Shaping a nanobody against a Vibrio DUF2623 family protein

The starting design was a nanobody that sat against a mostly helical face of its target, a DUF2623 family protein from Vibrio. None of the structures or outcomes below was tested experimentally; all are model-based predictions.

Target sequence: MDDAQFELGKKDGYSAGTLVSGLAMSEKPQSYAVGYIAGYASYVASMEHGIKRAAYESGKLAFRYRVPRDIIKAIVLDDILKTTDNATYEWFENGVEAELEDFDKD

Starting nanobody: QVQLQESGGGLVQPGGSLRLSCAASGLISSINIMSWYRQAPGKERELVATTRSLRGSAQYADSVKGRFTISRDNAKNTVSLQMNSLKPEDTAVYYCNLSAKYGYWFTDYWGQGTQVTVSS

Here is the predicted structure of the unmutated complex.
Amino acid sequence: MDDAQFELGKKDGYSAGTLVSGLAMSEKPQSYAVGYIAGYASYVASMEHGIKRAAYESGKLAFRYRVPRDIIKAIVLDDILKTTDNATYEWFENGVEAELEDFDKD
Amino acid sequence: QVQLQESGGGLVQPGGSLRLSCAASGLISSINIMSWYRQAPGKERELVATTRSLRGSAQYADSVKGRFTISRDNAKNTVSLQMNSLKPEDTAVYYCNLSAKYGYWFTDYWGQGTQVTVSS
Repeated sequence: MDDAQFELGKKDGYSAGTLVSGLAMSEKPQSYAVGYIAGYASYVASMEHGIKRAAYESGKLAFRYRVPRDIIKAIVLDDILKTTDNATYEWFENGVEAELEDFDKD
Repeated sequence: QVQLQESGGGLVQPGGSLRLSCAASGLISSINIMSWYRQAPGKERELVATTRSLRGSAQYADSVKGRFTISRDNAKNTVSLQMNSLKPEDTAVYYCNLSAKYGYWFTDYWGQGTQVTVSS
């Protein structure tokens, strides 16, 4: 993992007003995209309904940005959210599937 | 208002089988998770099995893998738990959970529980 790109992505994701498109993110290193998801998830987790919403949104972005699910589960669900509840992992998967369905409708 | 009703609990000998069922009624979001939890006396409630509404998949606690099977009928909003090779340590109240997303809101609903007792 490129630590500099991860930290830059995390800073940008935490303060994102509008999420970066999948196309724009495809031009970035994977470490940047991973950091961006982590930063955004950290911000969402601080809000109402934060844990489930952060898991759900992280799943959507993992699909949108083509980041391996296992990487995002480890960094977001295990490290940032510190979840031990398998149901929270299923909210992540619901996010992936919701984004996949939106993609398929195109 | 969403309501959950469990059924199928009872007394069974070790090695026996039971099938639990949970029916959800009311306005059910198409984006949800249905799960079975259990709570033994003096212990914390623990996740047993879970499944999703969008794409069929199932996750299980390690202690029940290979013995329990969760299945779901989205048309009826019903989840079932087939419990085989039951052991005394499976004795608990089993609770159905629906965790659903309604726009911005995430809401949990719980059933009243059904007792499963595995005893000689």

Numbering runs sequentially along each chain, without an antibody scheme. The binder's I31 and I33 in CDR1, and K101 and F106 in CDR3, gathered around the target's W91, and all but I33 also reached its Y56. In CDR2, R52 formed salt bridges with the target's E90 and E97, while CDR3's D108 paired with the target's K52.

In trial 1, the S99R variant's predicted binding underperformed the starting design. The small CDR3 serine had hydrogen bonded to the target's K52 and W91, and the variant could not be placed reliably. A long, positive arginine may have fitted poorly beside that lysine.

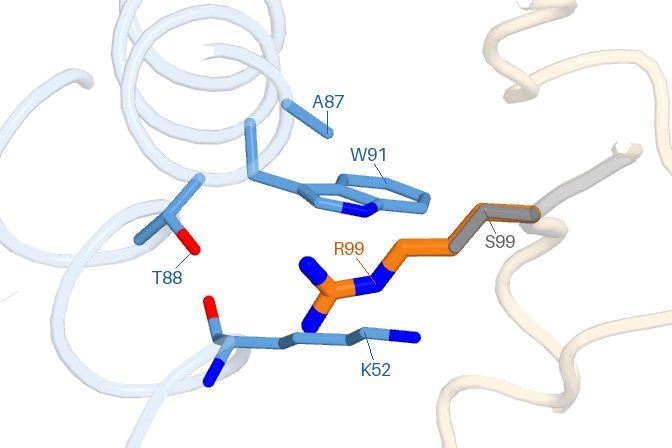
S99R laid onto the earlier pose near target K52, A87, T88 and W91, with the old side chain gray, the new one orange and target residues blue. Only one of the repeated predictions is pictured each time, with dashes for its possible hydrogen bonds; the text counts only contacts that most of the models share.

With N32T/R52K, in trial 2, the prediction was weaker binding. CDR1's N32 had only grazed the target's W91 and N94, whereas R52 had held two salt bridges. Lysine kept the charge, but no dependable pose emerged, and either substitution could have been responsible.

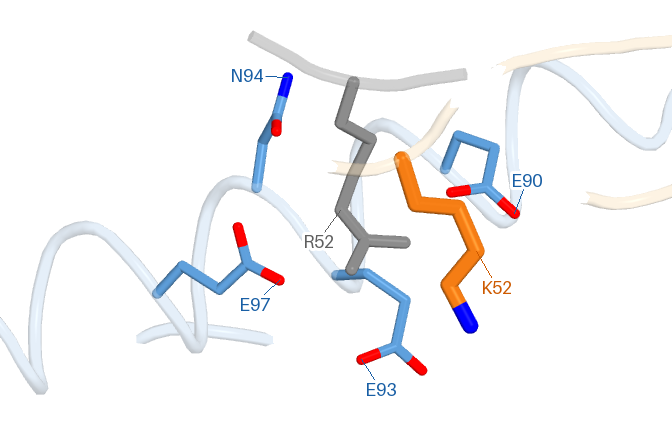
R52K laid onto the earlier pose beside target E90, E93, N94 and E97.

Trial 3, T50I/R52D/F106P, compromised predicted affinity. Binder T50 had rested on the target's E90, and F106 on its H49, K52, R53, Y56 and W91. The variant's placement was uncertain, but putting aspartate among glutamates and removing a well-surrounded ring were both plausible costs.

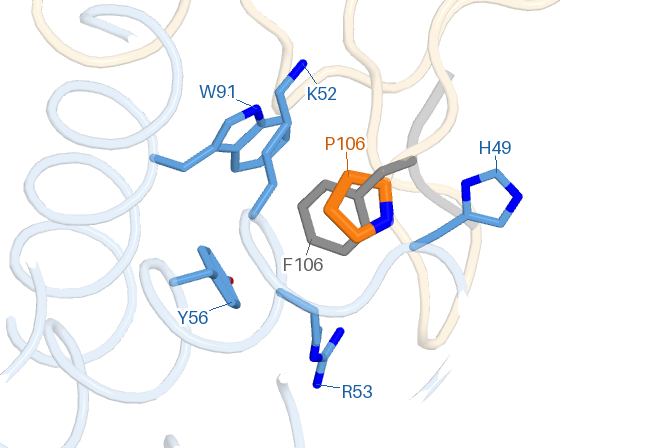
F106P with target H49, K52, R53, Y56 and W91.

In trial 4, R52N outperformed the starting design in predicted binding and became the current lead. The asparagine gave up both salt bridges, hydrogen bonded to the target's E90 and lay against its N94. The binder's R55 gained a salt bridge to E93, though it neared the target's positive R69, and S99 lost its bond to W91. A short, neutral amide apparently suited this spot better than a long cation.

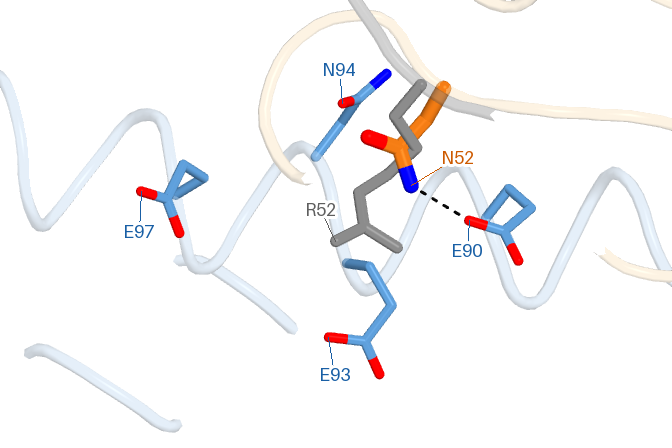
R52N among target E90, E93, N94 and E97.

For I31T/S57R, in trial 5, binding was expected to be worse. Binder I31 had leaned on the target's Y56 and W91, and CDR2's S57 had hydrogen bonded to its E90. No trustworthy pose remained. Losing either the hydrophobic cover or the compact hydrogen bond donor might have mattered.

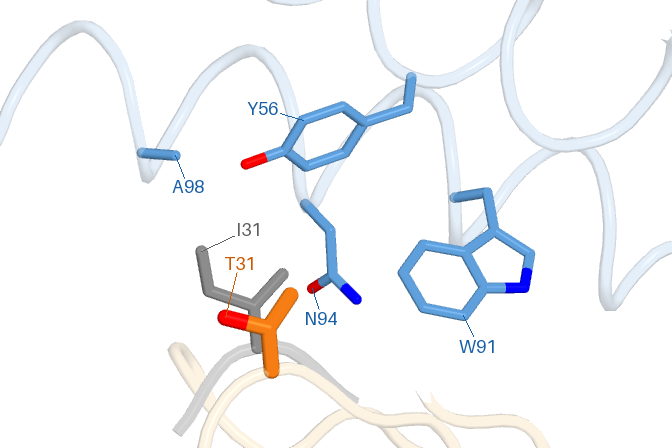
I31T near target Y56, W91, N94 and A98.

Trial 6, R55H/A58T, boosted predicted affinity, and both CDR2 substitutions were carried forward. Histidine rested on the target's E97, shedding arginine's salt bridges to E93 and E97 along with its approach to R69. Position 58 went from brushing E90 to no lasting contact. The binder's N52, S99 and framework Y37 gained hydrogen bonds to the target's N94, W91 and D85, respectively, while N32 lost a backbone bond to N94. Reduced repulsion may have helped, but neither substitution was tried alone.

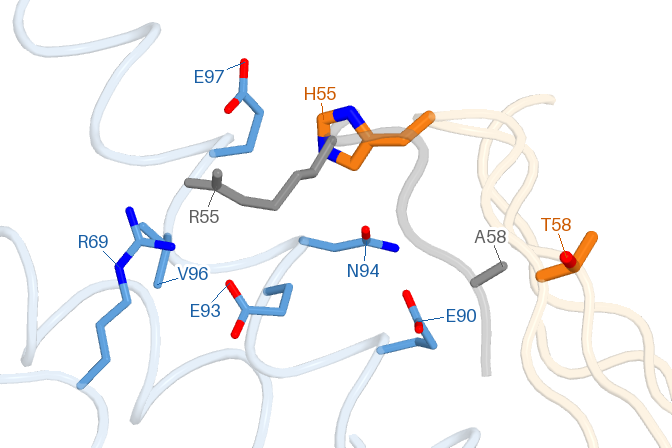
R55H/A58T with target R69, E90, E93, N94, V96 and E97.

In trial 7, Y102S/Y104D surpassed the current lead in modelled binding and replaced it. CDR3 position 102 had no persistent contact before or after. At 104, a backbone hydrogen bond to the target's R53 gave way to packing and a salt bridge, and binder Q59 gained a hydrogen bond to E90. The new charge pair was the likeliest benefit, though the serine could have contributed.

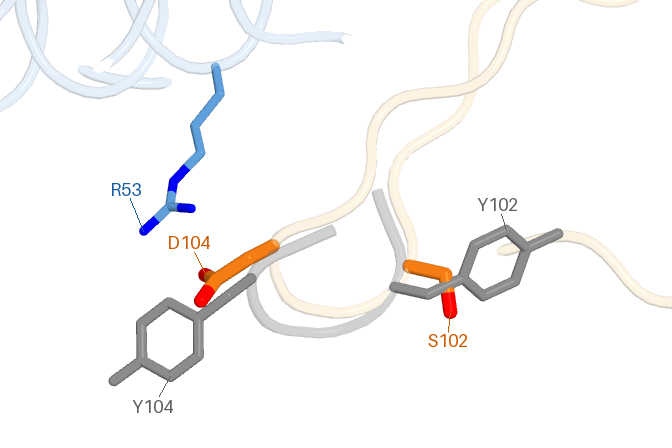
Y102S/Y104D with target R53.

With F106Y, in trial 8, predicted binding was far worse. The phenylalanine had nestled among the target's K52, R53, Y56 and W91, and adding one hydroxyl left no convincing pose. This suggested a snug site with little tolerance for extra size or polarity.

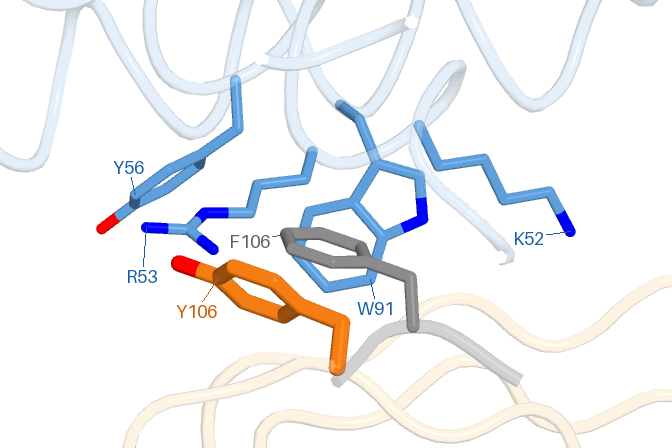
F106Y among target K52, R53, Y56 and W91.

Trial 9, I31K/T50I/N52V, severely compromised predicted affinity. Binder K31 still lay on the target's W91, and I50 pressed on N86, which threonine had only skimmed. V52 touched E90 but could not reproduce asparagine's hydrogen bonds to E90 and N94. That loss was a plausible cause, although the three substitutions were not separated.

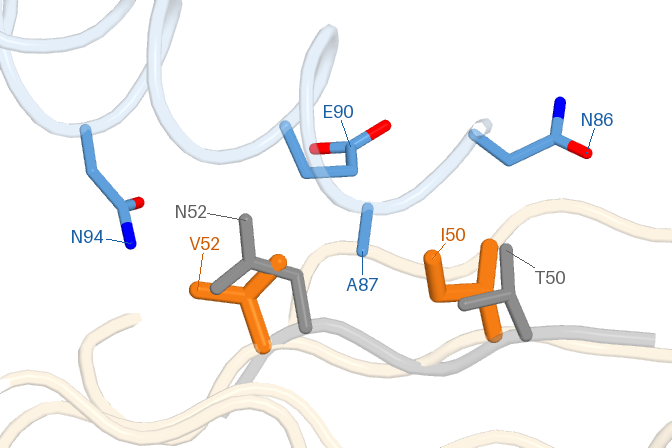
T50I/N52V beside target N86, A87, E90 and N94.

In trial 10, S99T/W105I fell short of the current lead in predicted binding. Threonine exchanged serine's hydrogen bond to the target's W91 for one to K52, and rested against both. CDR3 position 105 lost only a glancing contact with the target's E48. Other contacts were gained, so the interface did not clearly explain the decline.

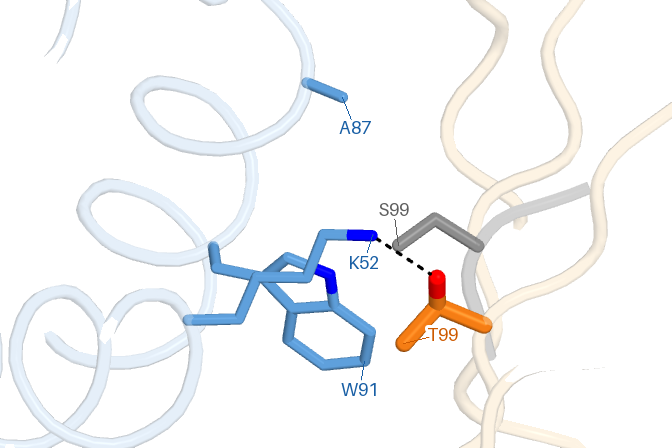
S99T with target K52, A87 and W91.

For N32R/I33V/T50I, in trial 11, the expectation was much weaker binding. The nanobody adopted a different pose, with its R32 hydrogen bonded to the backbone of target G17 and its I50 on Y56 and W91. I33 had covered the target's A87, E90 and W91, whereas V33 merely brushed E57. Any of the three could have prompted the move.

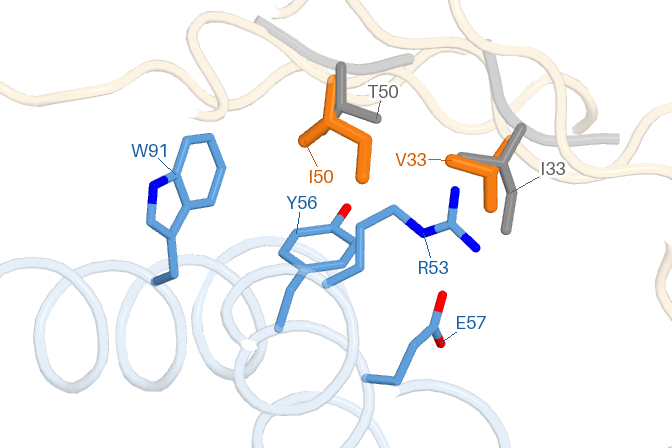
I33V/T50I, with the old binder laid onto the new pose, near target R53, Y56, E57 and W91.

Trial 12, N52T/H55R/D104P, sharply lowered predicted affinity. It replaced the binder's amide at E90 and N94, its histidine at E97 and its charge partner for R53. With no reliable pose and three contacts altered together, the cause could not be assigned.

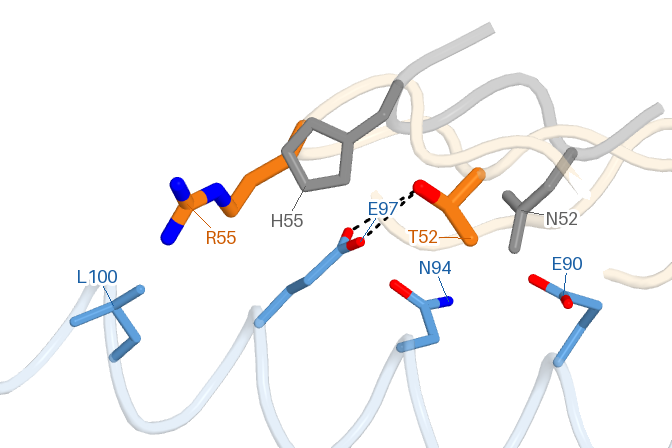
N52T/H55R near target E90, N94, E97 and L100.

In trial 13, N52T/F106W greatly underperformed the current lead in modelled binding. Again the complex was uncertain. Threonine may have been too short to bond with both E90 and N94 of the target, and tryptophan too large for phenylalanine's place by Y56 and W91.

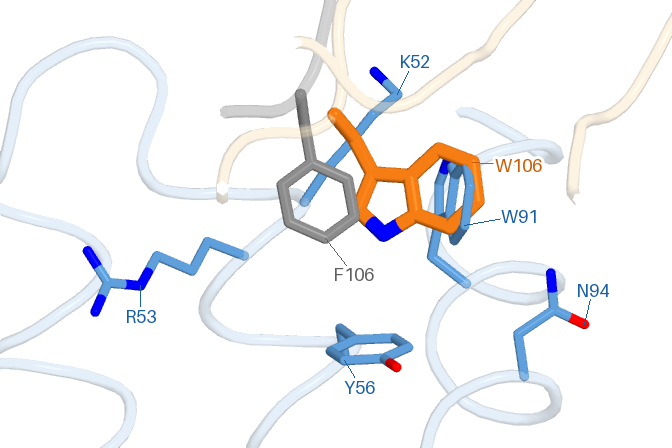
F106W laid onto the earlier pose among target K52, R53, Y56, W91 and N94.

With N52T/L54I/D104Y, in trial 14, binding was predicted to be far worse, and no clear pose was found. CDR2's L54 had rested on the target's N94 and E97, and tyrosine could not keep D104's salt bridge to R53. Every variant carrying N52T had fared poorly, but always alongside other substitutions.

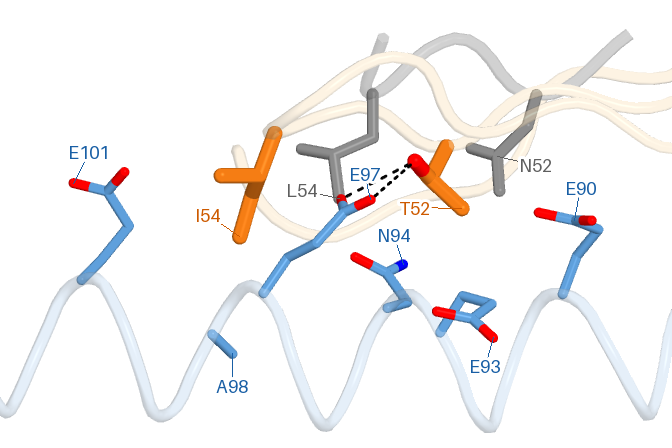
N52T/L54I with target E90, E93, N94, E97, A98 and E101.

Trial 15, T50A/K101V, heavily compromised predicted affinity. Binder T50 had hardly met the target, while K101 had lain across its Y56 and W91. The variant could not be placed with confidence. Lysine's long methylene chain can cover aromatic rings, so valine's shorter reach was the more obvious suspect, though not an isolated one.

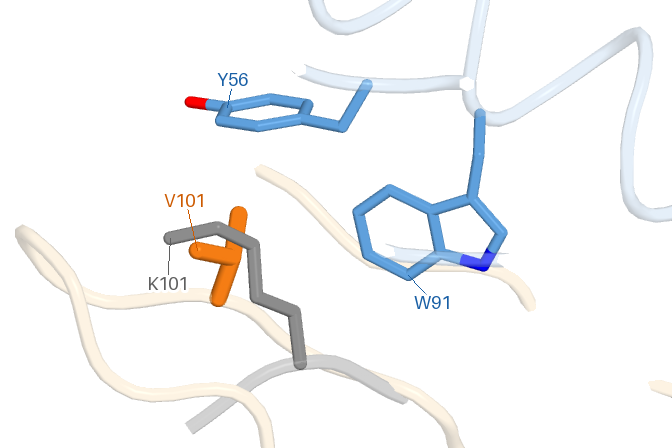
K101V beside target Y56 and W91.

In trial 16, L54N/A100I/W105I outperformed the current lead in predicted binding and took its place. N54 stayed against the target's N94 and added a hydrogen bond to it, giving up leucine's contact with E97. In CDR3, position 100 grazed W91 before and after, and position 105 lost its faint touch on E48. The new bond offered a reasonable explanation, but the three substitutions shared the credit.

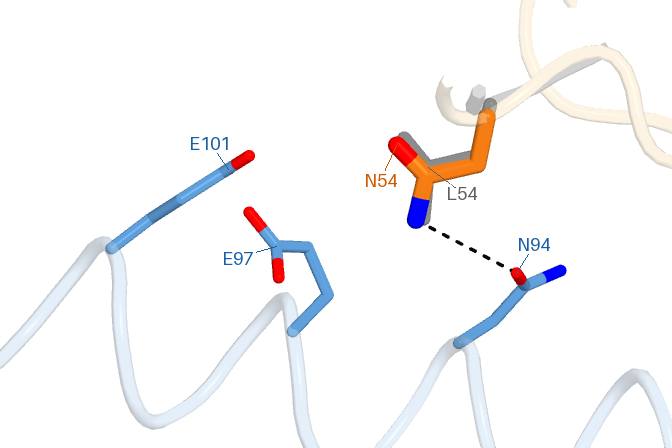
L54N near target N94, E97 and E101.

That variant was the best overall, carrying R52N/L54N/R55H/A58T/A100I/Y102S/Y104D/W105I. Its predicted binding was far better than that of the starting design, and its interface was modelled with moderate confidence.

Final nanobody: QVQLQESGGGLVQPGGSLRLSCAASGLISSINIMSWYRQAPGKERELVATTNSNHGSTQYADSVKGRFTISRDNAKNTVSLQMNSLKPEDTAVYYCNLSIKSGDIFTDYWGQGTQVTVSS

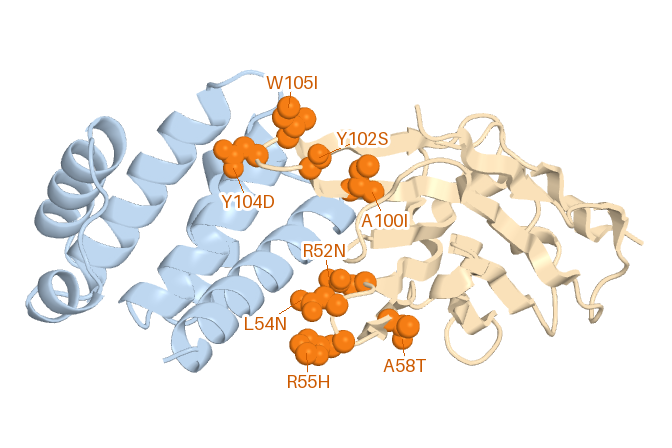
The whole final complex, with the target pale blue, the binder pale orange and side chains that differ from the start as orange spheres.

The predictions favored nonpolar cover for the target's Y56 and W91, supplied between them by the binder's I31, I33, F106 and the long chain of K101, with a small serine at 99 bonding to W91. Along the target's E90, N94 and E97, they favored compact polar side chains: asparagine at 52 most clearly, with N54, H55 and Q59 nearby. Aspartates at 104 and 108 matched the target's R53 and K52, despite lying near its E57 and D85, and framework Y37 and L47 met D85 and N86.

The predictions most directly discouraged tyrosine at binder position 106 and arginine at 99. Less certainly, they argued against replacing N52, shortening I33 or K101, or removing the negative charge at 104. They also gave no reason to answer the target's glutamates with arginines, since predicted binding improved as those salt bridges gave way to hydrogen bonds from shorter side chains.